User: The target is a tautomerase cis-CaaD-like domain-containing protein from Coniophora puteana: MPAYEVEHICSLSESQKDEIAAAITKIHCSLFKAAPVFVNVRFTDISIHHTYVAGRKSKNNRIFANLRWGPERTSSQIDDLCNSIIAEWKKIVGGEGDKSMNSIFVLGNIIGGIEHGFSVPQAGHDREWAAQNLPAFKKLAEEGNQDYQVLVDAIEGGHAFR

The starting design is a 91-residue minibinder: GWALYELTVEYDGEEYEADVWVDEDELPDDGKPETVIAFPESDDPDRPAPLVLLELYDDDDDEDERDITAYAVKRNDQDVKREIPATLRRV

Predicted complex (target, then binder):
Amino acid sequence: MPAYEVEHICSLSESQKDEIAAAITKIHCSLFKAAPVFVNVRFTDISIHHTYVAGRKSKNNRIFANLRWGPERTSSQIDDLCNSIIAEWKKIVGGEGDKSMNSIFVLGNIIGGIEHGFSVPQAGHDREWAAQNLPAFKKLAEEGNQDYQVLVDAIEGGHAFR
Amino acid sequence: GWALYELTVEYDGEEYEADVWVDEDELPDDGKPETVIAFPESDDPDRPAPLVLLELYDDDDDEDERDITAYAVKRNDQDVKREIPATLRRV
């Protein structure tokens, strides 16, 4: 359900993109009790775009984190999300000059949607949603989709979407 | 592929739990650890849970518990850390 948009001015290798996407997926799922199959990450090379900060041309890497939002999500959780992503970026890419992650903006803008044929629940309604869709998730797992097998195991264990 | 683990830590005399996602196919096989951040929760606002940094090793043990080192870290500077007791068990 989240959609992370990574805008980068610096060059990123395929390996760095793979590592960043995995890091975001781990952090999001561990923090918000989600599952990897529903975490989306996209990279956009913005080196040819004009970007400005303080009215001046700037070379900035940035992330837009498009999330569901509800009153149960705290500013402390948002700080943990952002600081943890920045820490992983520093390890994978770097922390200086054109390589630093300059900003992460969290947008509570996913109020609904459709993902893989499933309605996206509002934040705070995960437990009912998971119970309602579990038979369909199990069918996909039985058809050989390992991502849904992992999801089913996490839901039935009481770890995801609770 | 992705696997879910249950972390238990002891911090300042209290026990805390967290769920930790790991991509087991991406664990380093050269003796270096994979680092993962965990977010234990607390029901008590007077006893906040620590932010935890884990070092996981690729191990061939068939047991559900993984060999780890865990640190409580400062939320705004994860280089400031203190080792704490922890167990990590595959769900």

How does it sit on the target?

Advisor: Every structure and binding effect here is computed, not measured. The binder lays its strands against target helices and loops. Its Trp2 rests on target Ala22, Thr25, Lys26 and Pro36, and its Trp21 on Cys29, Ala35, Pro36, Val150 and Ala154. Binder Leu4, Asp19 and Val91 gather around target His159. Binder Glu34, Glu41 and Arg75 form salt bridges with target Lys26, Lys33 and Asp80, respectively.

User: Binder Leu4 packs on target Ala154 and His159, and binder Glu6 grazes His159. Is Leu4→Arg/Glu6→Arg predicted to engage the target more strongly?

Advisor: No, far less strongly. The mutant has no reliable docked position, so its contacts are unknown. A long, charged side chain probably suits the small nonpolar patch at Ala154 poorly, though either mutation could be responsible.

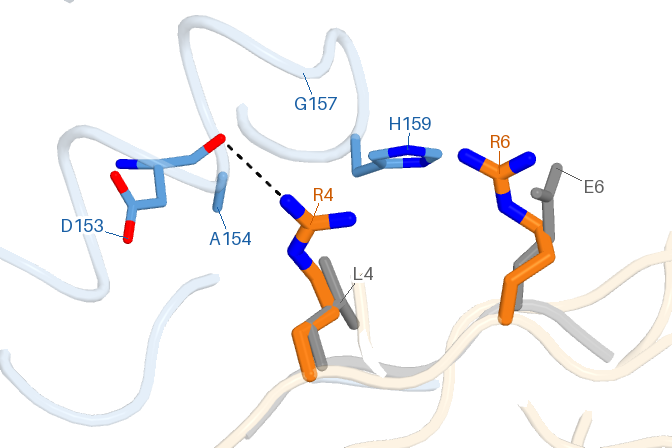
Leu4→Arg/Glu6→Arg near target Ala154 and His159, with old side chains gray, new ones orange and target residues blue. Throughout, dashed lines are the polar contacts of just the one model drawn; the text goes by what most predictions agree on, which may be fewer bonds.

User: Binder Glu26, in a loop, has no lasting target contact. Would Glu26→Gln leave predicted binding unaffected?

Advisor: Yes, essentially. The glutamine only brushes target Asp18, Glu19 and Ala22, apparently too lightly to matter. The starting design stays.

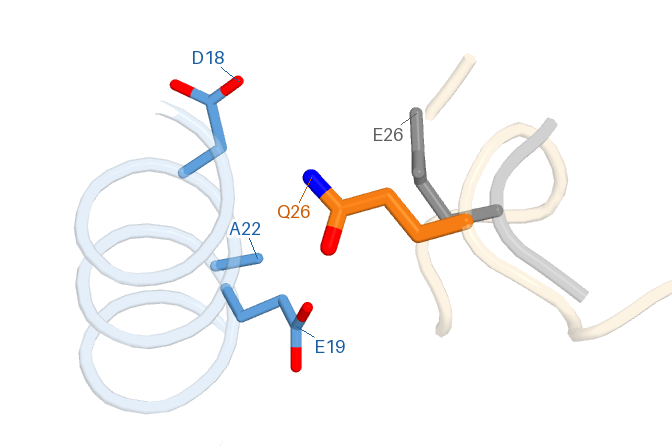
Glu26→Gln with target Asp18, Glu19 and Ala22.

User: Binder Phe39 lies on target Ile27, Ser30, Leu31 and Asp80, and binder Val91 on His159. True or false: Phe39→Arg/Val91→Arg is predicted to bind less tightly than the best design so far.

Advisor: True. Arg39 forms a salt bridge with target Asp80 and a hydrogen bond to Ser76, but leaves Ile27 and Ser30. Arg91 hydrogen-bonds to the target backbone at Gly157 and Gly158. These polar gains may not repay the lost nonpolar packing.

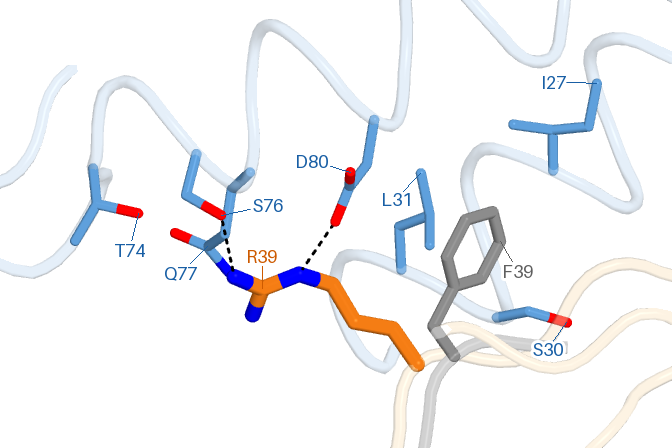
Phe39→Arg with target Ile27, Ser30, Leu31, Ser76 and Asp80.

User: Does Phe39→Asp alone, replacing that same ring, make a better or worse binder in the predictions?

Advisor: A worse one. Asp39 still touches target Leu31, but loses Ile27 and Ser30 and puts negative charge near Asp80. With both charges faring poorly, this site seems to prefer a large hydrophobic group.

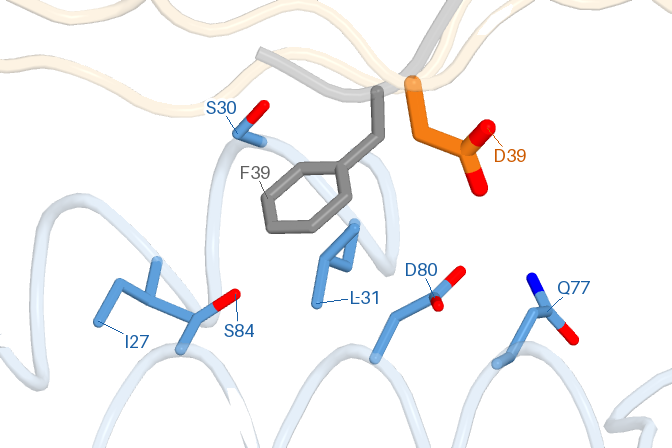
Phe39→Asp with target Ile27, Ser30, Leu31 and Asp80.

User: Binder Asp19 hydrogen-bonds to target His159 and pairs with Arg162. Binder Trp21 covers the patch from Cys29 to Ala154 and hydrogen-bonds to Ser30 and Ala34. Rate Asp19→Thr/Trp21→Ile as positive, negative or null for predicted affinity.

Advisor: Negative, most likely. Thr19 keeps the His159 bond but loses the salt bridge, while Ile21 reaches only target Cys29 and Pro36. Isoleucine lacks the indole's breadth and its hydrogen-bond donor, but either loss could explain the drop.

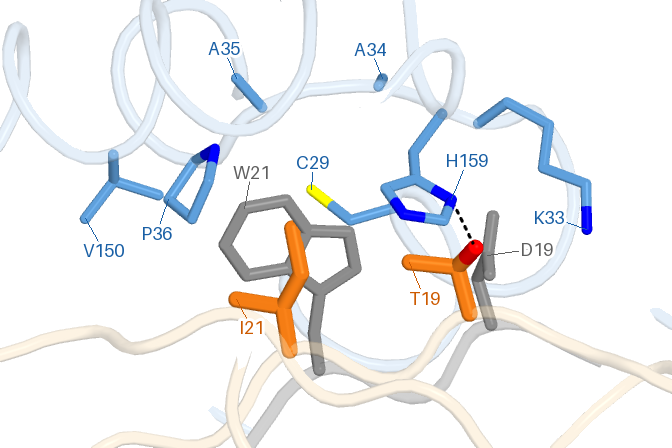
Asp19→Thr/Trp21→Ile with target Cys29, Ala34, Pro36, Val150 and His159.

User: Binder Leu51 grazes target Asp80, and binder Gln78 skims Asn83, Ser84 and Ala87. Should we expect Leu51→Asn/Gln78→Phe to engage more strongly?

Advisor: Yes, and it becomes the best design so far. Asn51 hydrogen-bonds to target Asp80, and Phe78 packs on Ser84 and Ala87, whose small side chains plausibly leave room for a ring. Binder Ile37 also settles on Ser84, although Trp21 loses its hydrogen bonds. Both mutations carry forward, with their separate contributions unknown.

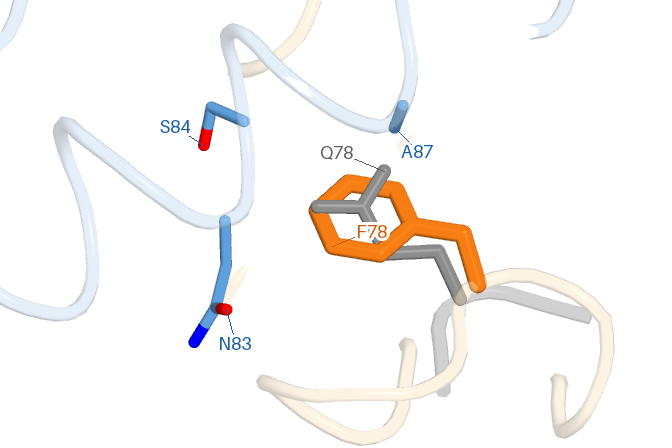
Gln78→Phe with target Asn83, Ser84 and Ala87.

User: Binder Thr35 hydrogen-bonds to target Lys91. Is it true that Thr35→Arg leaves computed binding unchanged?

Advisor: No, predicted binding rises, and Arg35 joins the best design so far. It forms a salt bridge with target Glu88, packs along Glu88 and Lys91, and bonds through its backbone to Lys26. Reaching Glu88 apparently outweighs sitting near the positive Lys91. Binder Ile37 also gains target Ile27, and Trp21 recovers its bond to Ala34.

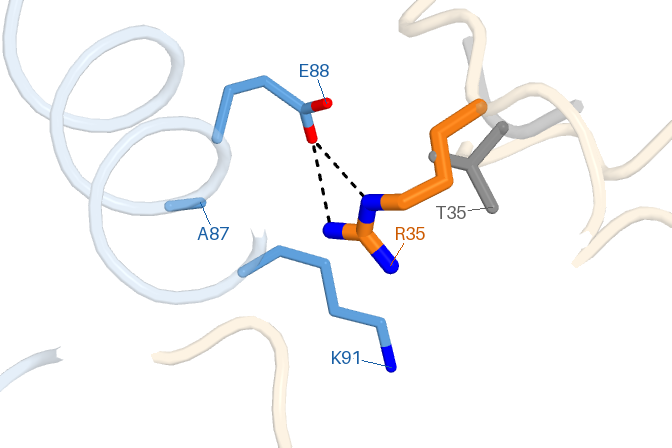
Thr35→Arg with target Ala87, Glu88 and Lys91.

User: Binder Trp2 now rests on target Thr25, Lys26 and Pro36, and Phe78 on Ser84 and Ala87. True or false: Trp2→Val/Phe78→Tyr has weaker predicted binding.

Advisor: True, much weaker. Tyr78 keeps the packing and adds a hydrogen bond to target Ser84, but Val2 hardly reaches Pro36 and Val150. Binder Trp21 also loses target Ala34 and Ala35. Removing the large ring at position 2 is the likelier cause, though it is not tested alone.

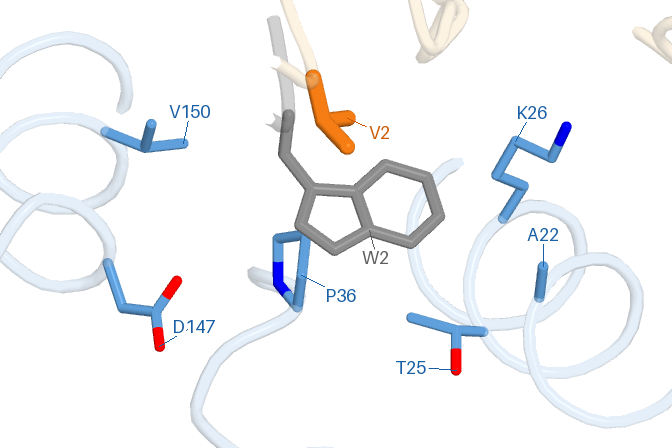
Trp2→Val with target Thr25, Lys26, Pro36 and Val150.

User: Binder Arg35 pairs with target Glu88, while Glu41 now only grazes Lys33. Is Arg35→Asp/Glu41→Trp modelled as a better or worse binder?

Advisor: Far worse. Asp35 scarcely meets target Glu88 or Lys91, Trp41 only skims Lys33 and Arg162, and binder Ile37 slips off Ser84 and Glu88. Aspartate seems too short, and of unsuitable charge, to replace arginine's link to Glu88; Trp41 may also contribute.

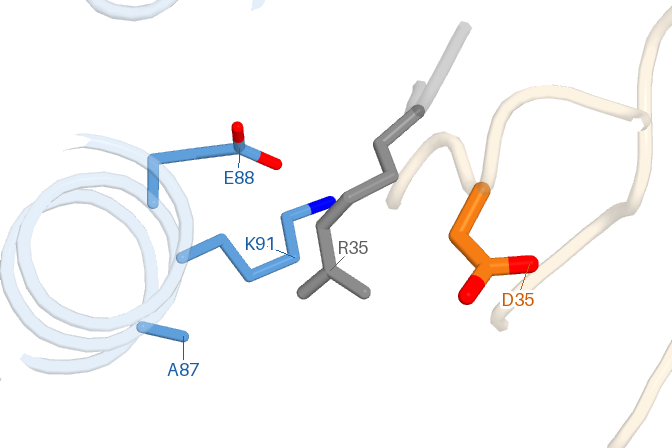
Arg35→Asp with target Ala87, Glu88 and Lys91.

User: With Trp2 on target Thr25, Lys26 and Pro36, and Arg35 on Glu88 and Lys91, how would you rate Trp2→Leu/Arg35→Phe for expected affinity?

Advisor: Strongly negative. Leu2 touches the same target residues as the tryptophan, but Phe35 makes little contact and cannot form the salt bridge. Binder Trp21 again loses target Ala34 and Ala35. Bulk alone seems insufficient at position 35, though the smaller leucine may cost something too.

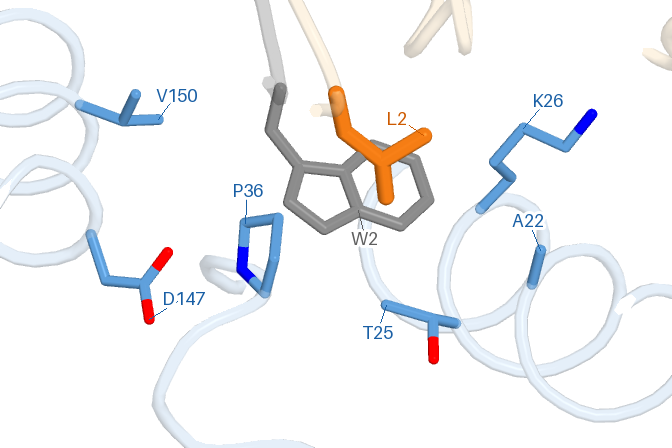
Trp2→Leu with target Thr25, Lys26 and Pro36.

User: Binder Glu41 grazes target Lys33, and Leu53 has no consistent contact. Will Glu41→Arg/Leu53→Gln strengthen the modelled engagement?

Advisor: No, it weakens it. Arg41 has no stable partner, Gln53 just brushes target Glu88, and binder Arg35 stops packing on Glu88. Positive charge near Lys33 may be unfavorable, but these small contact changes do not clearly explain the result.

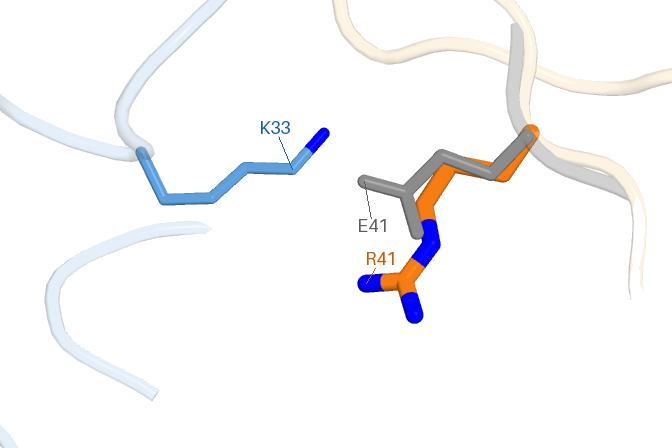
Glu41→Arg with target Lys33.

User: Binder Glu6 now packs on target His159, and Arg75 pairs with Asp80. Would Glu6→Val/Arg75→Lys leave predicted binding unaffected?

Advisor: Yes, essentially, so neither is kept. Lys75 preserves the salt bridge, and Val6 only grazes target His159. A positive charge appears sufficient at position 75, and the Glu6 contact looks dispensable.

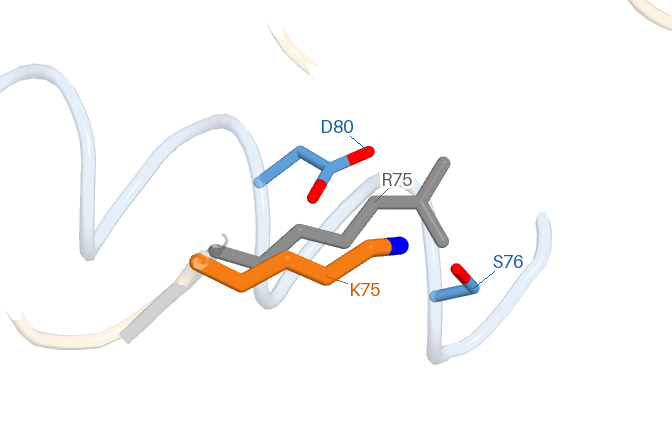
Arg75→Lys with target Ser76 and Asp80.

User: Binder Leu4 sits on target Ala154 and His159, and Arg75 has that Asp80 bridge. True or false: Leu4→Ala/Arg75→Tyr is expected to bind less tightly.

Advisor: True, by a wide margin. Ala4 loses target Ala154 and hardly touches His159. Tyr75 lies on Asp80, Asn83 and Ser84 without a charge pair, and binder Arg35 loses its bridge to Glu88. Both the shortened hydrophobic side chain and the missing charge are plausible causes.

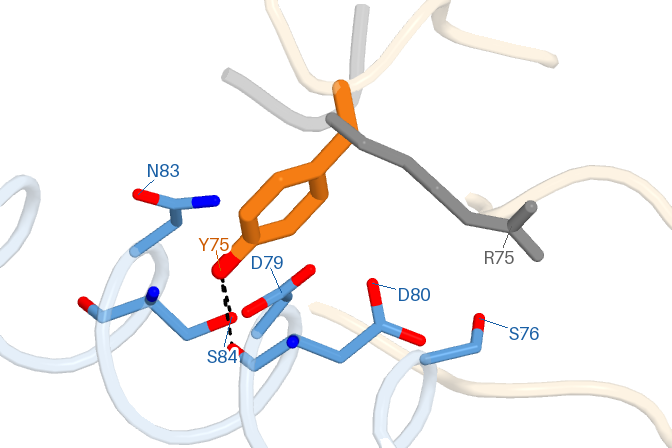
Arg75→Tyr with target Asp80, Asn83 and Ser84.

User: Binder Glu6 leans on target His159, and Val20 skims Ser30. Is Glu6→Pro/Val20→Ala a better or worse binder, as computed?

Advisor: Neither; it stays comparable and is not kept. Pro6 and Ala20 only lightly touch those same target residues. Proline often disrupts a strand, so this tolerance suggests the interface depends little on position 6.

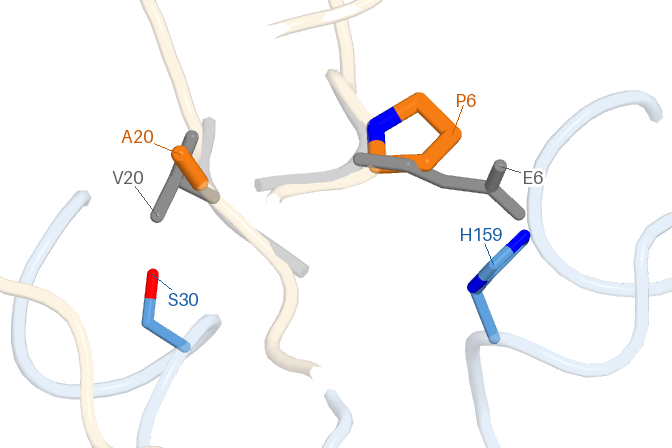
Glu6→Pro/Val20→Ala with target Ser30 and His159.

User: Binder Ile37 packs on target Ile27, Ser84 and Glu88. Rate Ile37→Ser for predicted affinity.

Advisor: Negative, most likely. Ser37 only brushes target Ile27, Ser30 and Ser84, and nearby binder Arg35 no longer packs on Glu88. Isoleucine probably fills the space between these target helices in a way that small, polar serine cannot.

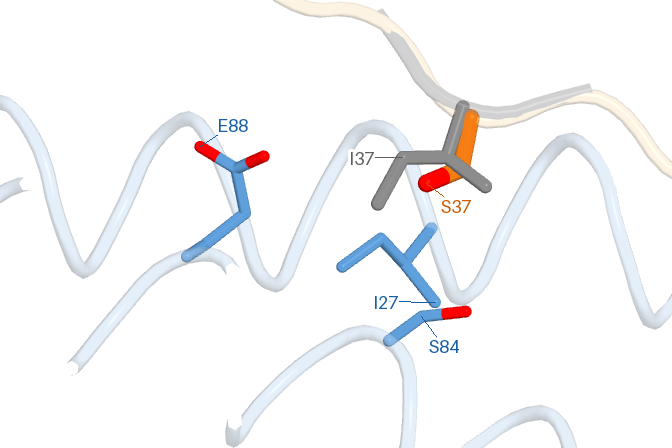
Ile37→Ser with target Ile27, Ser84 and Glu88.

User: Binder Glu34 pairs with target Lys26, and Arg75 with Asp80. Is Glu34→Asn/Arg75→Met predicted to engage more strongly?

Advisor: No, far less strongly. Both salt bridges vanish: Asn34 has no lasting contact, and Met75 just grazes target Asn83. Binder Arg35 and Ile37 also lose contacts. Methionine offers length without charge, which fits a need for positive charge at position 75, but losing Glu34 could matter as much.

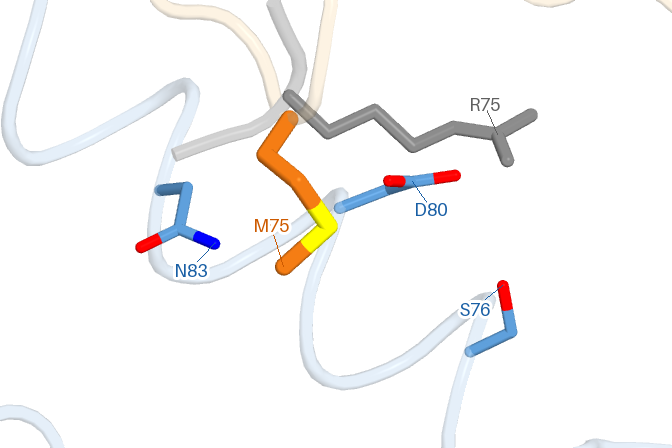
Arg75→Met with target Ser76, Asp80 and Asn83.

User: Binder Leu4 packs on target Ala154 and His159, and binder Glu26 has no steady partner. Is it true that Leu4→Ile/Glu26→Gln leaves predicted binding unchanged?

Advisor: No, predicted binding rises, and both mutations are kept. Ile4 touches the same target residues, Gln26 skims Asp18, Glu19, Ala22 and Lys26, and binder Trp21 regains its backbone bond to target Ser30. Glu26→Gln alone made little difference in the starting design, which points tentatively to Ile4. Its branched shape suits a strand, but the contacts do not settle the reason.

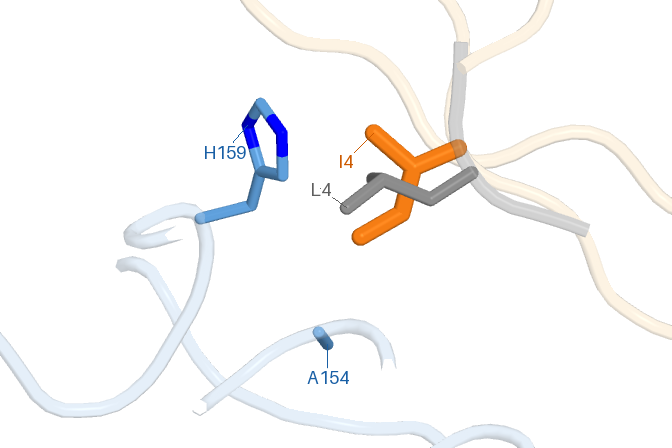
Leu4→Ile with target Ala154 and His159.

User: Which design is best overall?

Advisor: The one carrying Leu4→Ile/Glu26→Gln/Thr35→Arg/Leu51→Asn/Gln78→Phe: GWAIYELTVEYDGEEYEADVWVDEDQLPDDGKPERVIAFPESDDPDRPAPNVLLELYDDDDDEDERDITAYAVKRNDFDVKREIPATLRRV

It is predicted to bind far better than the starting design, with a confidently modelled interface.

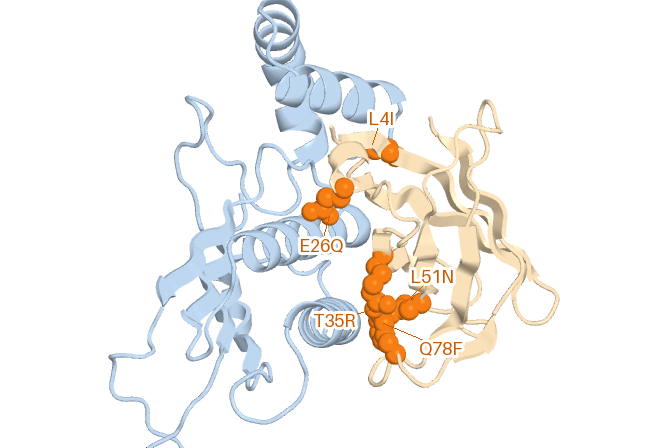
The final complex, with the target pale blue, the binder pale orange and side chains that differ from the start as orange spheres.

User: What does this target want from a binder?

Advisor: The predictions favor broad hydrophobic packing with well-placed charges around it. Single mutations give the clearest evidence: binder Phe39 on target Ile27 and Leu31, Ile37 between Ile27 and Ser84, and Arg35 reaching Glu88.

Paired mutations, less conclusively, favor tryptophans at binder positions 2 and 21 around target Pro36, isoleucine at 4 against Ala154 and His159, and phenylalanine at 78 over Ser84 and Ala87. They also favor Asn51 and either arginine or lysine at 75 facing target Asp80, with acidic binder residues at 19, 34 and 41 near target His159, Lys26 and Lys33, respectively. Binder positions 6 and 20 appear more tolerant.

The predictions argue against shrinking the hydrophobic anchors, putting charge at 4 or 39, and removing the positive charge at 35 or 75. Extra hydrogen bonds do not appear to make up for lost packing.